# Designing a minibinder for UNC-119

Our target is protein UNC-119 from Caenorhabditis elegans.

Target sequence: MKAEQQQQSIAPGSATFPSQMPRPPPVTEQAITTEAELLAKNQITPNDVLALPGITQGFLCSPSANVYNIEFTKFQIRDLDTEHVLFEIAKPENETEENLQAQAESARYVRYRFAPNFLKLKTVGATVEFKVGDVPITHFRMIERHFFKDRLLKCFDFEFGFCMPNSRNNCEHIYEFPQLSQQLMDDMINNPNETRSDSFYFVENKLVMHNKADYSYDA

Starting binder: SDIRFVRFRNLNIRLELRDGILTVDVRPVSPDAEFTSANLVAIIYLAKLGSRSSSLQDLIIRIN

Here is the predicted structure of the unmutated complex.
């Protein structure tokens, strides 16, 4: 069944007949993806990614954009009341140059397969350790956005701040996860790999790293 | 591919790094096993560091 056609343009003021009135400017076509607009820019900022409507289709930067040689080396989860370390994972202290080159070629995409019915997250404190190269960094920042399909679930925005060159830097972050309704959790369980995240890292407000993940909860 | 198994509390975790993708499989040790949000965040961090490693076998993991 066809919808009724509507007249869209406003006729220009006055003109004698030629067989045609002056044409209005072309109507702008439907919105182009904001991802394509960002890829055309010389540099991408935190505000740029915060304005994206969803998860990106591809990566917004290459691995070579990490010109500051930022490398995460250790993560710890602590009990916030006792300060006891509950979990720690780290890289070996003395990585070779060969290992560092292999790391530059490592995965930027993670696929999680979680067991059923485990979508209840609460506030957790974590310590992140990382190294930077020989140039000091005034402002290191990470924005991580989580979506189920087109629905924003949570946006994490962490400041690492100033980074000492050629040394190990530490930062503590608090993850505050939202309460998910039972219906939303059920939808996420029934739609594997449709829960996704983008992690964007910025130095001096310029994108330098981009990692992606997807999640299933039906394992 | 590079594969590592990790037992973390009531969870069995299988990590596989292959062709530029890290896959993280998490299974409870029994159907009624309990675990916390801290356990899930720890798994996410295990994956974040593992995906950037030349070998999963070199990761140093301490659980208390």
């Amino acid at each position: 069944m066809k919808a009724e056609q509507q007249q869209q343009s406003i006729a220009p003021g006055s003109a004698t007949f030629p067989s045609q009135m002056p044409r209005p400017p072309p109507v702008t076509e439907q919105a182009i993806t904001t991802e394509a607009e960002l890829l055309a820019k010389n540099q991408i900022t935190p505000n740029d990614v915060l304005a994206l409507p969803g998860i990106t289709q591809g990566f917004l930067c290459s691995p070579s954009a990490n010109v500051y040689n930022i490398e995460f080396t250790k993560f710890q989860i602590r009990d916030l009341d006792t300060e006891h370390v509950l979990f720690e994972i780290a890289k070996p202290e003395n990585e070779t140059e060969e290992n560092l080159q292999a790391q530059a070629e490592s995965a930027r995409y993670v696929r999680y397969r979680f067991a059923p019915n485990f979508l209840k997250l609460k506030t957790v404190g974590a310590t992140v350790e990382f190294k930077v190269g020989d140039v000091p960094i005034t402002h290191f920042r990470m924005i991580e956005r989580h979506f189920f399909k087109d629905r924003l679930l949570k946006c994490f925005d962490f400041e690492f701040g100033f980074c000492m060159p050629n040394s190990r830097n530490n930062c503590e972050h608090i993850y505050e996860f939202p309460q998910l309704s039972q219906q939303l959790m059920d939808d996420m369980i029934n739609n594997p790999n449709e829960t996704r995240s983008d992690s964007f890292y910025f130095v001096e407000n310029k994108l330098v790293m981009h990692n992606k993940a997807d999640y299933s909860y039906d394992a | 591919s590079d594969i590592r198994f990790v037992r973390f509390r009531n969870l069995n975790i299988r990590l596989e790094l292959r062709d530029g993708i890290l896959t993280v499989d998490v299974r409870p040790v029994s159907p009624d096993a309990e675990f916390t949000s801290a356990n899930l965040v720890a798994i996410i961090y295990l994956a974040k560091l593992g995906s950037r490693s030349s070998s999963l076998q070199d990761l140093i993991i301490r659980i208390n």

Every structure and outcome we discuss is a computed prediction, with no measurement behind it.

## The binder's helix and neighbouring loops

We begin with F35L+S37V+A42L, whose predicted binding is judged far worse than that of the start, our working design. Originally, binder F35 rests against target F118, binder S37 hydrogen-bonds to the backbone of target K120 and K122, and binder A42 meets target F87. The variant cannot be placed reliably on the target, so we have no new contacts to read and cannot blame any one substitution.

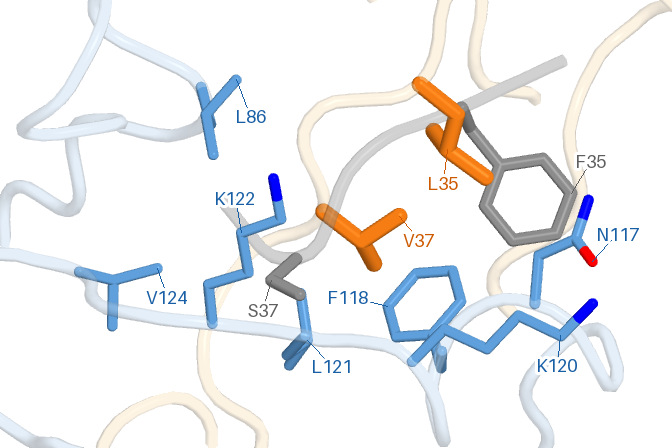
S37V and F35L near target F118, K120 and K122, with old side chains gray, new ones orange and target residues blue. The close-ups each come from a single predicted structure, whose polar contacts are dashed; the text counts only contacts that most of the models share.

Should we make A33M+S37Q, recognition is expected to deteriorate sharply. Binder position 33 makes no lasting contact either way. Glutamine at 37 reaches further, to target T123 and V124, and bonds to the backbone of target K122 and T123. Perhaps the longer side chain unseats the helix, since binder L40 leaves target F114. We keep the start.

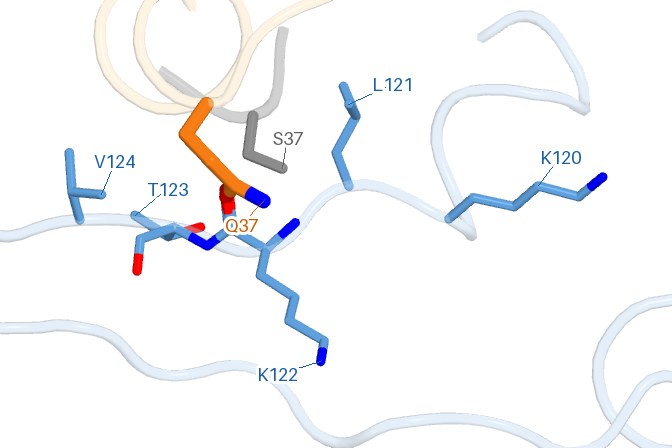
S37Q beside target residues K120 through V124.

Carrying S51M+R52I+L59Y, the binder forms a weaker modelled interaction than the working design does. Methionine loses serine's backbone hydrogen bond with target A107. Isoleucine touches target S106 but gives up arginine's bonds to target K91 and N211. Tyrosine extends leucine's contact with target I89 as far as P92 and bonds to target Q103, yet that apparently cannot offset the losses at the helix end.

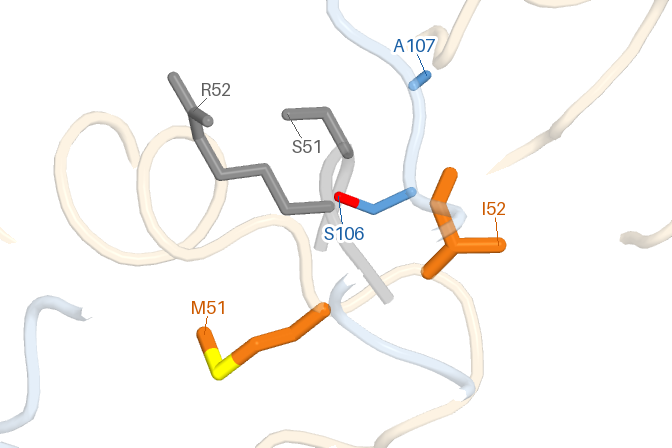
R52I and S51M near target S106 and A107, with the old binder laid onto the new pose.

## The binder's C-terminal strand

The I60M+R62K+N64I change seems to do little to predicted binding. Binder position 60 loses its packing against target A90, lysine drops arginine's salt bridge to target E88, and isoleucine at 64 trades a hydrogen bond to target V85 for packing against V85 and L86. Backbone bonds to target L86, E88 and A90 survive, which suggests that strand pairing matters more here than these side chains. The working design stands.

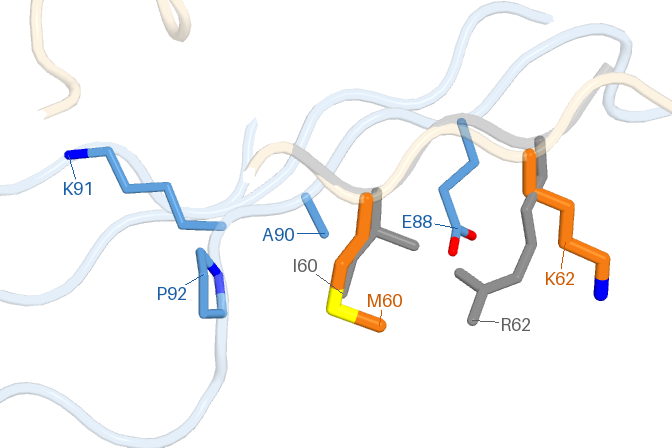
I60M and R62K alongside target E88, A90, K91 and P92.

## Along the binder's helix

With S51A, the binder is predicted to engage the target more strongly than the working design does. Here we can credit a single substitution. Alanine keeps the backbone bond with target A107 and now also nestles against that residue. It favours helices more than serine does and has no hydroxyl to bury, and either property could explain the gain. We carry S51A forward.

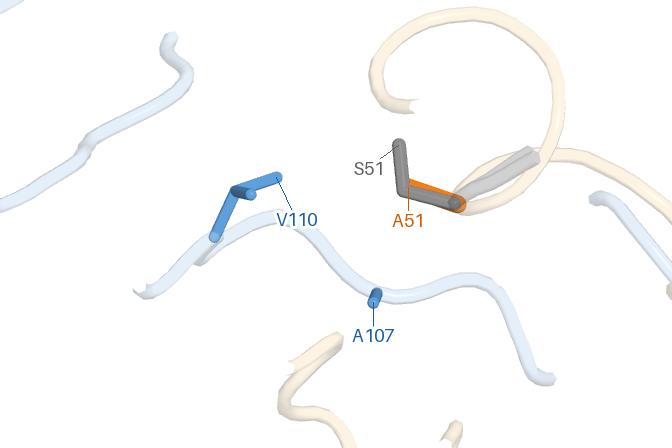
S51A next to target A107 and V110.

The model says S37N+I44L+A47G strengthens the interface. Asparagine keeps serine's bond to the backbone of target K122 and adds contact with target V124. Where isoleucine simply touched target Y112, leucine also makes a backbone hydrogen bond to it and reaches target F114. Glycine largely withdraws from the same tyrosine, possibly making room for the leucine. We cannot divide the credit, and all three join the working design.

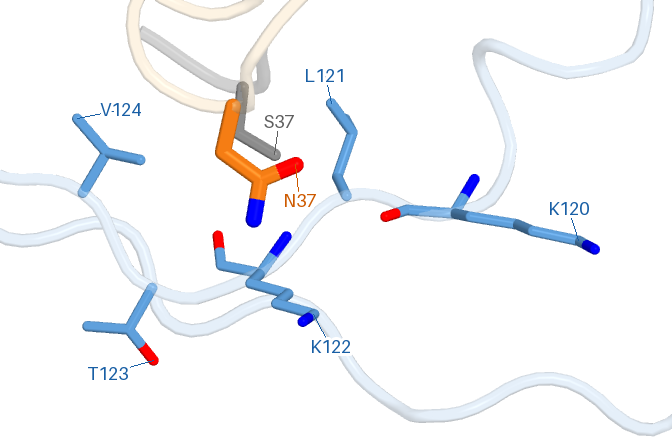
S37N with target K120, L121, K122, T123 and V124.

Set against this working design, N37W+L59Y is predicted to bind far worse. Tryptophan lies across target L121 through V124 but loses asparagine's hydrogen bond to the target backbone. Tyrosine keeps contact with target I89 and adds target K91. As with glutamine, position 37 may have outgrown its site, although L59Y has now appeared in two weaker variants and could share the blame. We take neither.

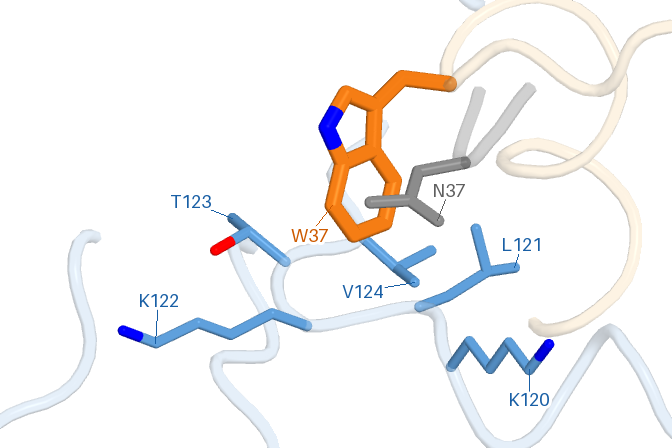
N37W against the target stretch from K120 to V124.

## Binder contacts around target F118, F87 and A107

If we make F35V+I60L, predicted recognition continues about unaltered. Valine touches target N117 and F118, just as phenylalanine does. Leucine preserves the backbone bond and packing with target A90 while reaching target P92. Both positions stay hydrophobic, which may be enough, and we leave the working design alone.

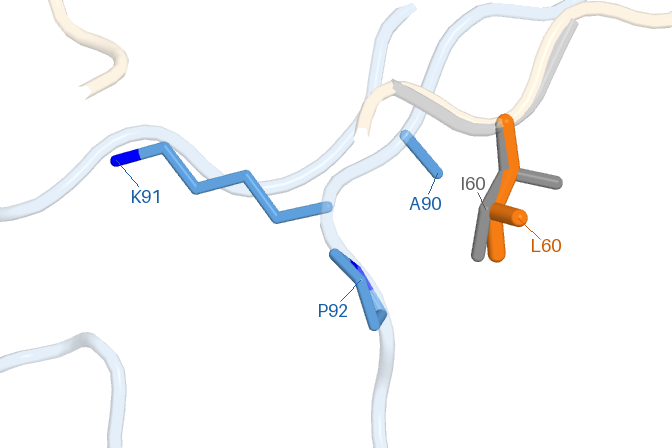
I60L beside target A90, K91 and P92.

With A42V+A51L, the computed interaction is much weaker than the working design's. Valine adds target F75 and I77 to alanine's contact with target F87. Leucine spreads across target A107 through V110, and its backbone bonds to target S106 instead of A107. So more contact need not mean a better fit. Each position has now been enlarged in two weaker variants, which suggests tight spaces, though neither enlargement is isolated. Both alanines stay.

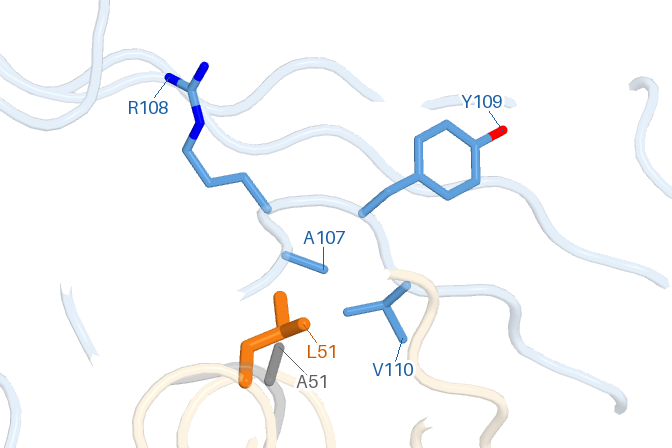
A51L along target A107, R108, Y109 and V110.

The R9V+F35N+I61V change seems to hurt predicted binding. Valine at binder position 9 meets target F87, where arginine has no steady partner. Asparagine at 35 keeps target F118 but loses N117, and the shorter valine at 61 lets go of target F87 and I89. Poorer hydrophobic coverage at either of those last two sites is a plausible cause, and we set the variant aside.

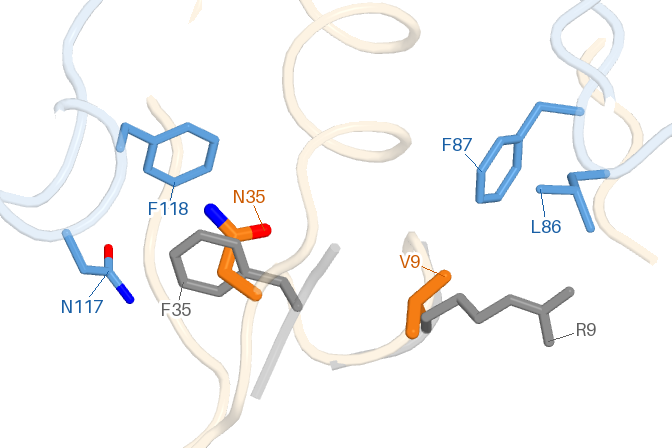
F35N and R9V with target L86, F87, N117 and F118.

F35V alone is expected to engage the target about as strongly as the working design. Contacts with target N117 and F118 again persist, so the aromatic ring appears dispensable here. With no clear gain, binder F35 stays.

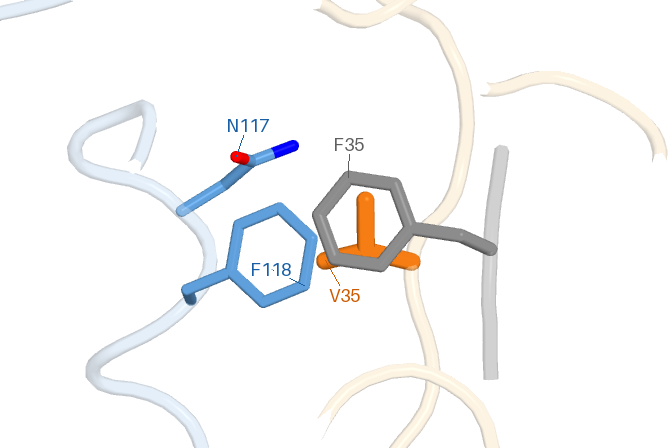
F35V next to target N117 and F118.

## The binder's helix and flanking strands

According to the model, Y45A+R52S strengthens the interface. Tyrosine touches target F75, A126, V128 and Y175, whereas alanine retains only F75. Serine gives up arginine's contact with target F72, keeps the backbone bond to target K91 and adds a side-chain bond to it. Trimming bulky residues may let the helix settle, since binder L40 gains target F114 and binder I43 gains target Y112. We carry both forward without knowing which matters more.

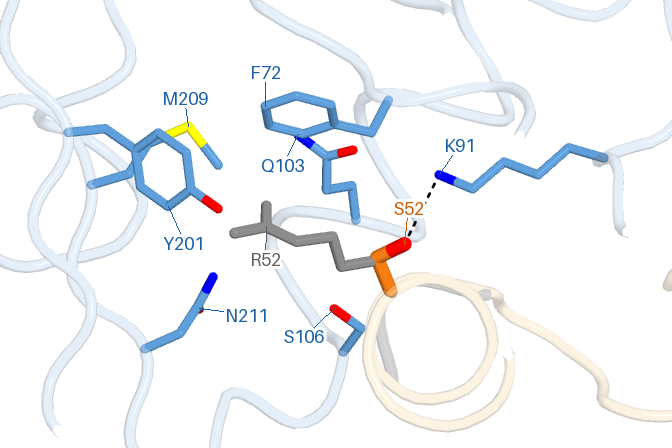
R52S among target F72, K91, Q103, S106 and N211.

Next, L11V+A38H is compared with the working design, and its predicted binding is judged about equivalent. Valine only grazes target F118, which leucine contacts properly, while histidine leans on target L86, which alanine hardly reaches. The effects may cancel, or both may be minor. We adopt neither.

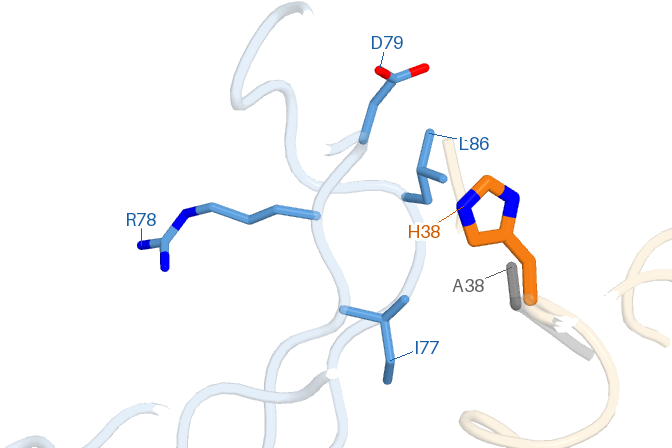
A38H near target I77, R78, D79 and L86.

Should we make I21Y+L46W+R62V, predicted recognition deteriorates greatly. Tyrosine keeps target Y109 and adds a hydrogen bond to target R111. Tryptophan meets target F87 and I89, as leucine does, and valine retains the backbone pairing with target E88 but loses the salt bridge. That bridge was lost earlier without evident cost, so crowding by tryptophan is a reasonable suspect, though the contacts do not settle it. The working design is unchanged.

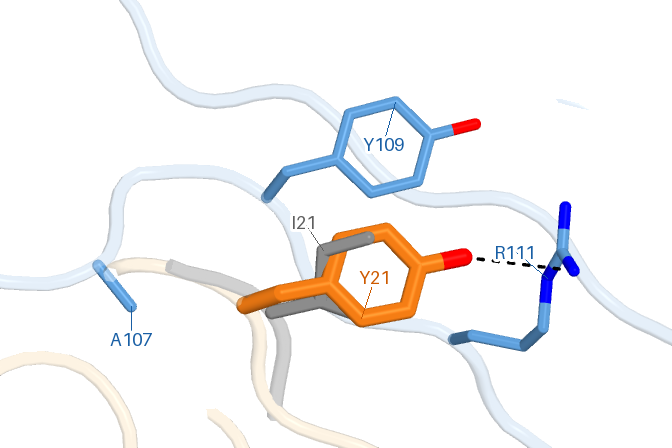
I21Y beside target A107, Y109 and R111.

## The whole interface

The best design overall carries S37N+I44L+Y45A+A47G+S51A+R52S and is predicted to bind far better than the start, with a confidently modelled interface.

Final sequence: SDIRFVRFRNLNIRLELRDGILTVDVRPVSPDAEFTNANLVAILALGKLGASSSSLQDLIIRIN

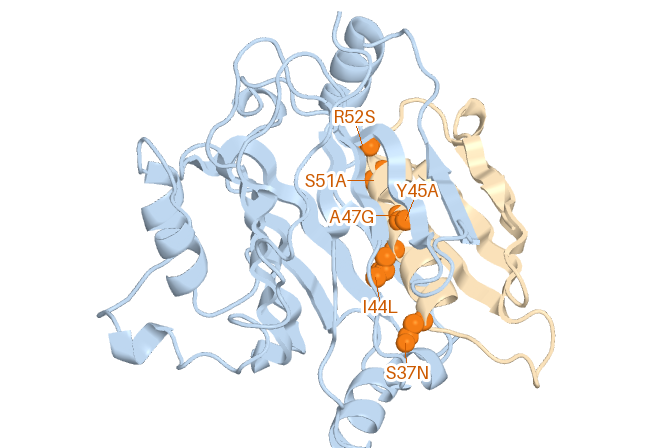
The final complex, with the target pale blue, the binder pale orange and side chains that differ from the start as orange spheres.

So what does this target want? The predictions favour a helix flanked by paired strands. Binder L22, V24 and V26 bond to the backbone of target Y109, R111 and R113, while binder I60, R62 and N64 bond to that of target A90, E88 and L86. The latter binder positions tolerate some side-chain variety, but binder I61 is probably best kept long enough to reach target F87 and I89.

On the helix, the favoured design uses aliphatic side chains at binder 40, 43 and 44 against the patch formed by target Y112, F114 and F118. Binder V41, L46 and L49 cover another patch including target F75, I77, F87 and I89, and binder K48 forms a salt bridge with target E144. At binder loop position 35, either phenylalanine or valine serves.

Elsewhere on the binder, the predictions favour compact residues: alanine at 51, the one isolated gain, and, on the evidence of combined substitutions, alanine at 42 and 45, glycine at 47, and small polar residues at 37 and 52. They disfavour variants that add bulk at 42, 46 or 59, or put long side chains at 37 or 51, even when those side chains touch more of the target.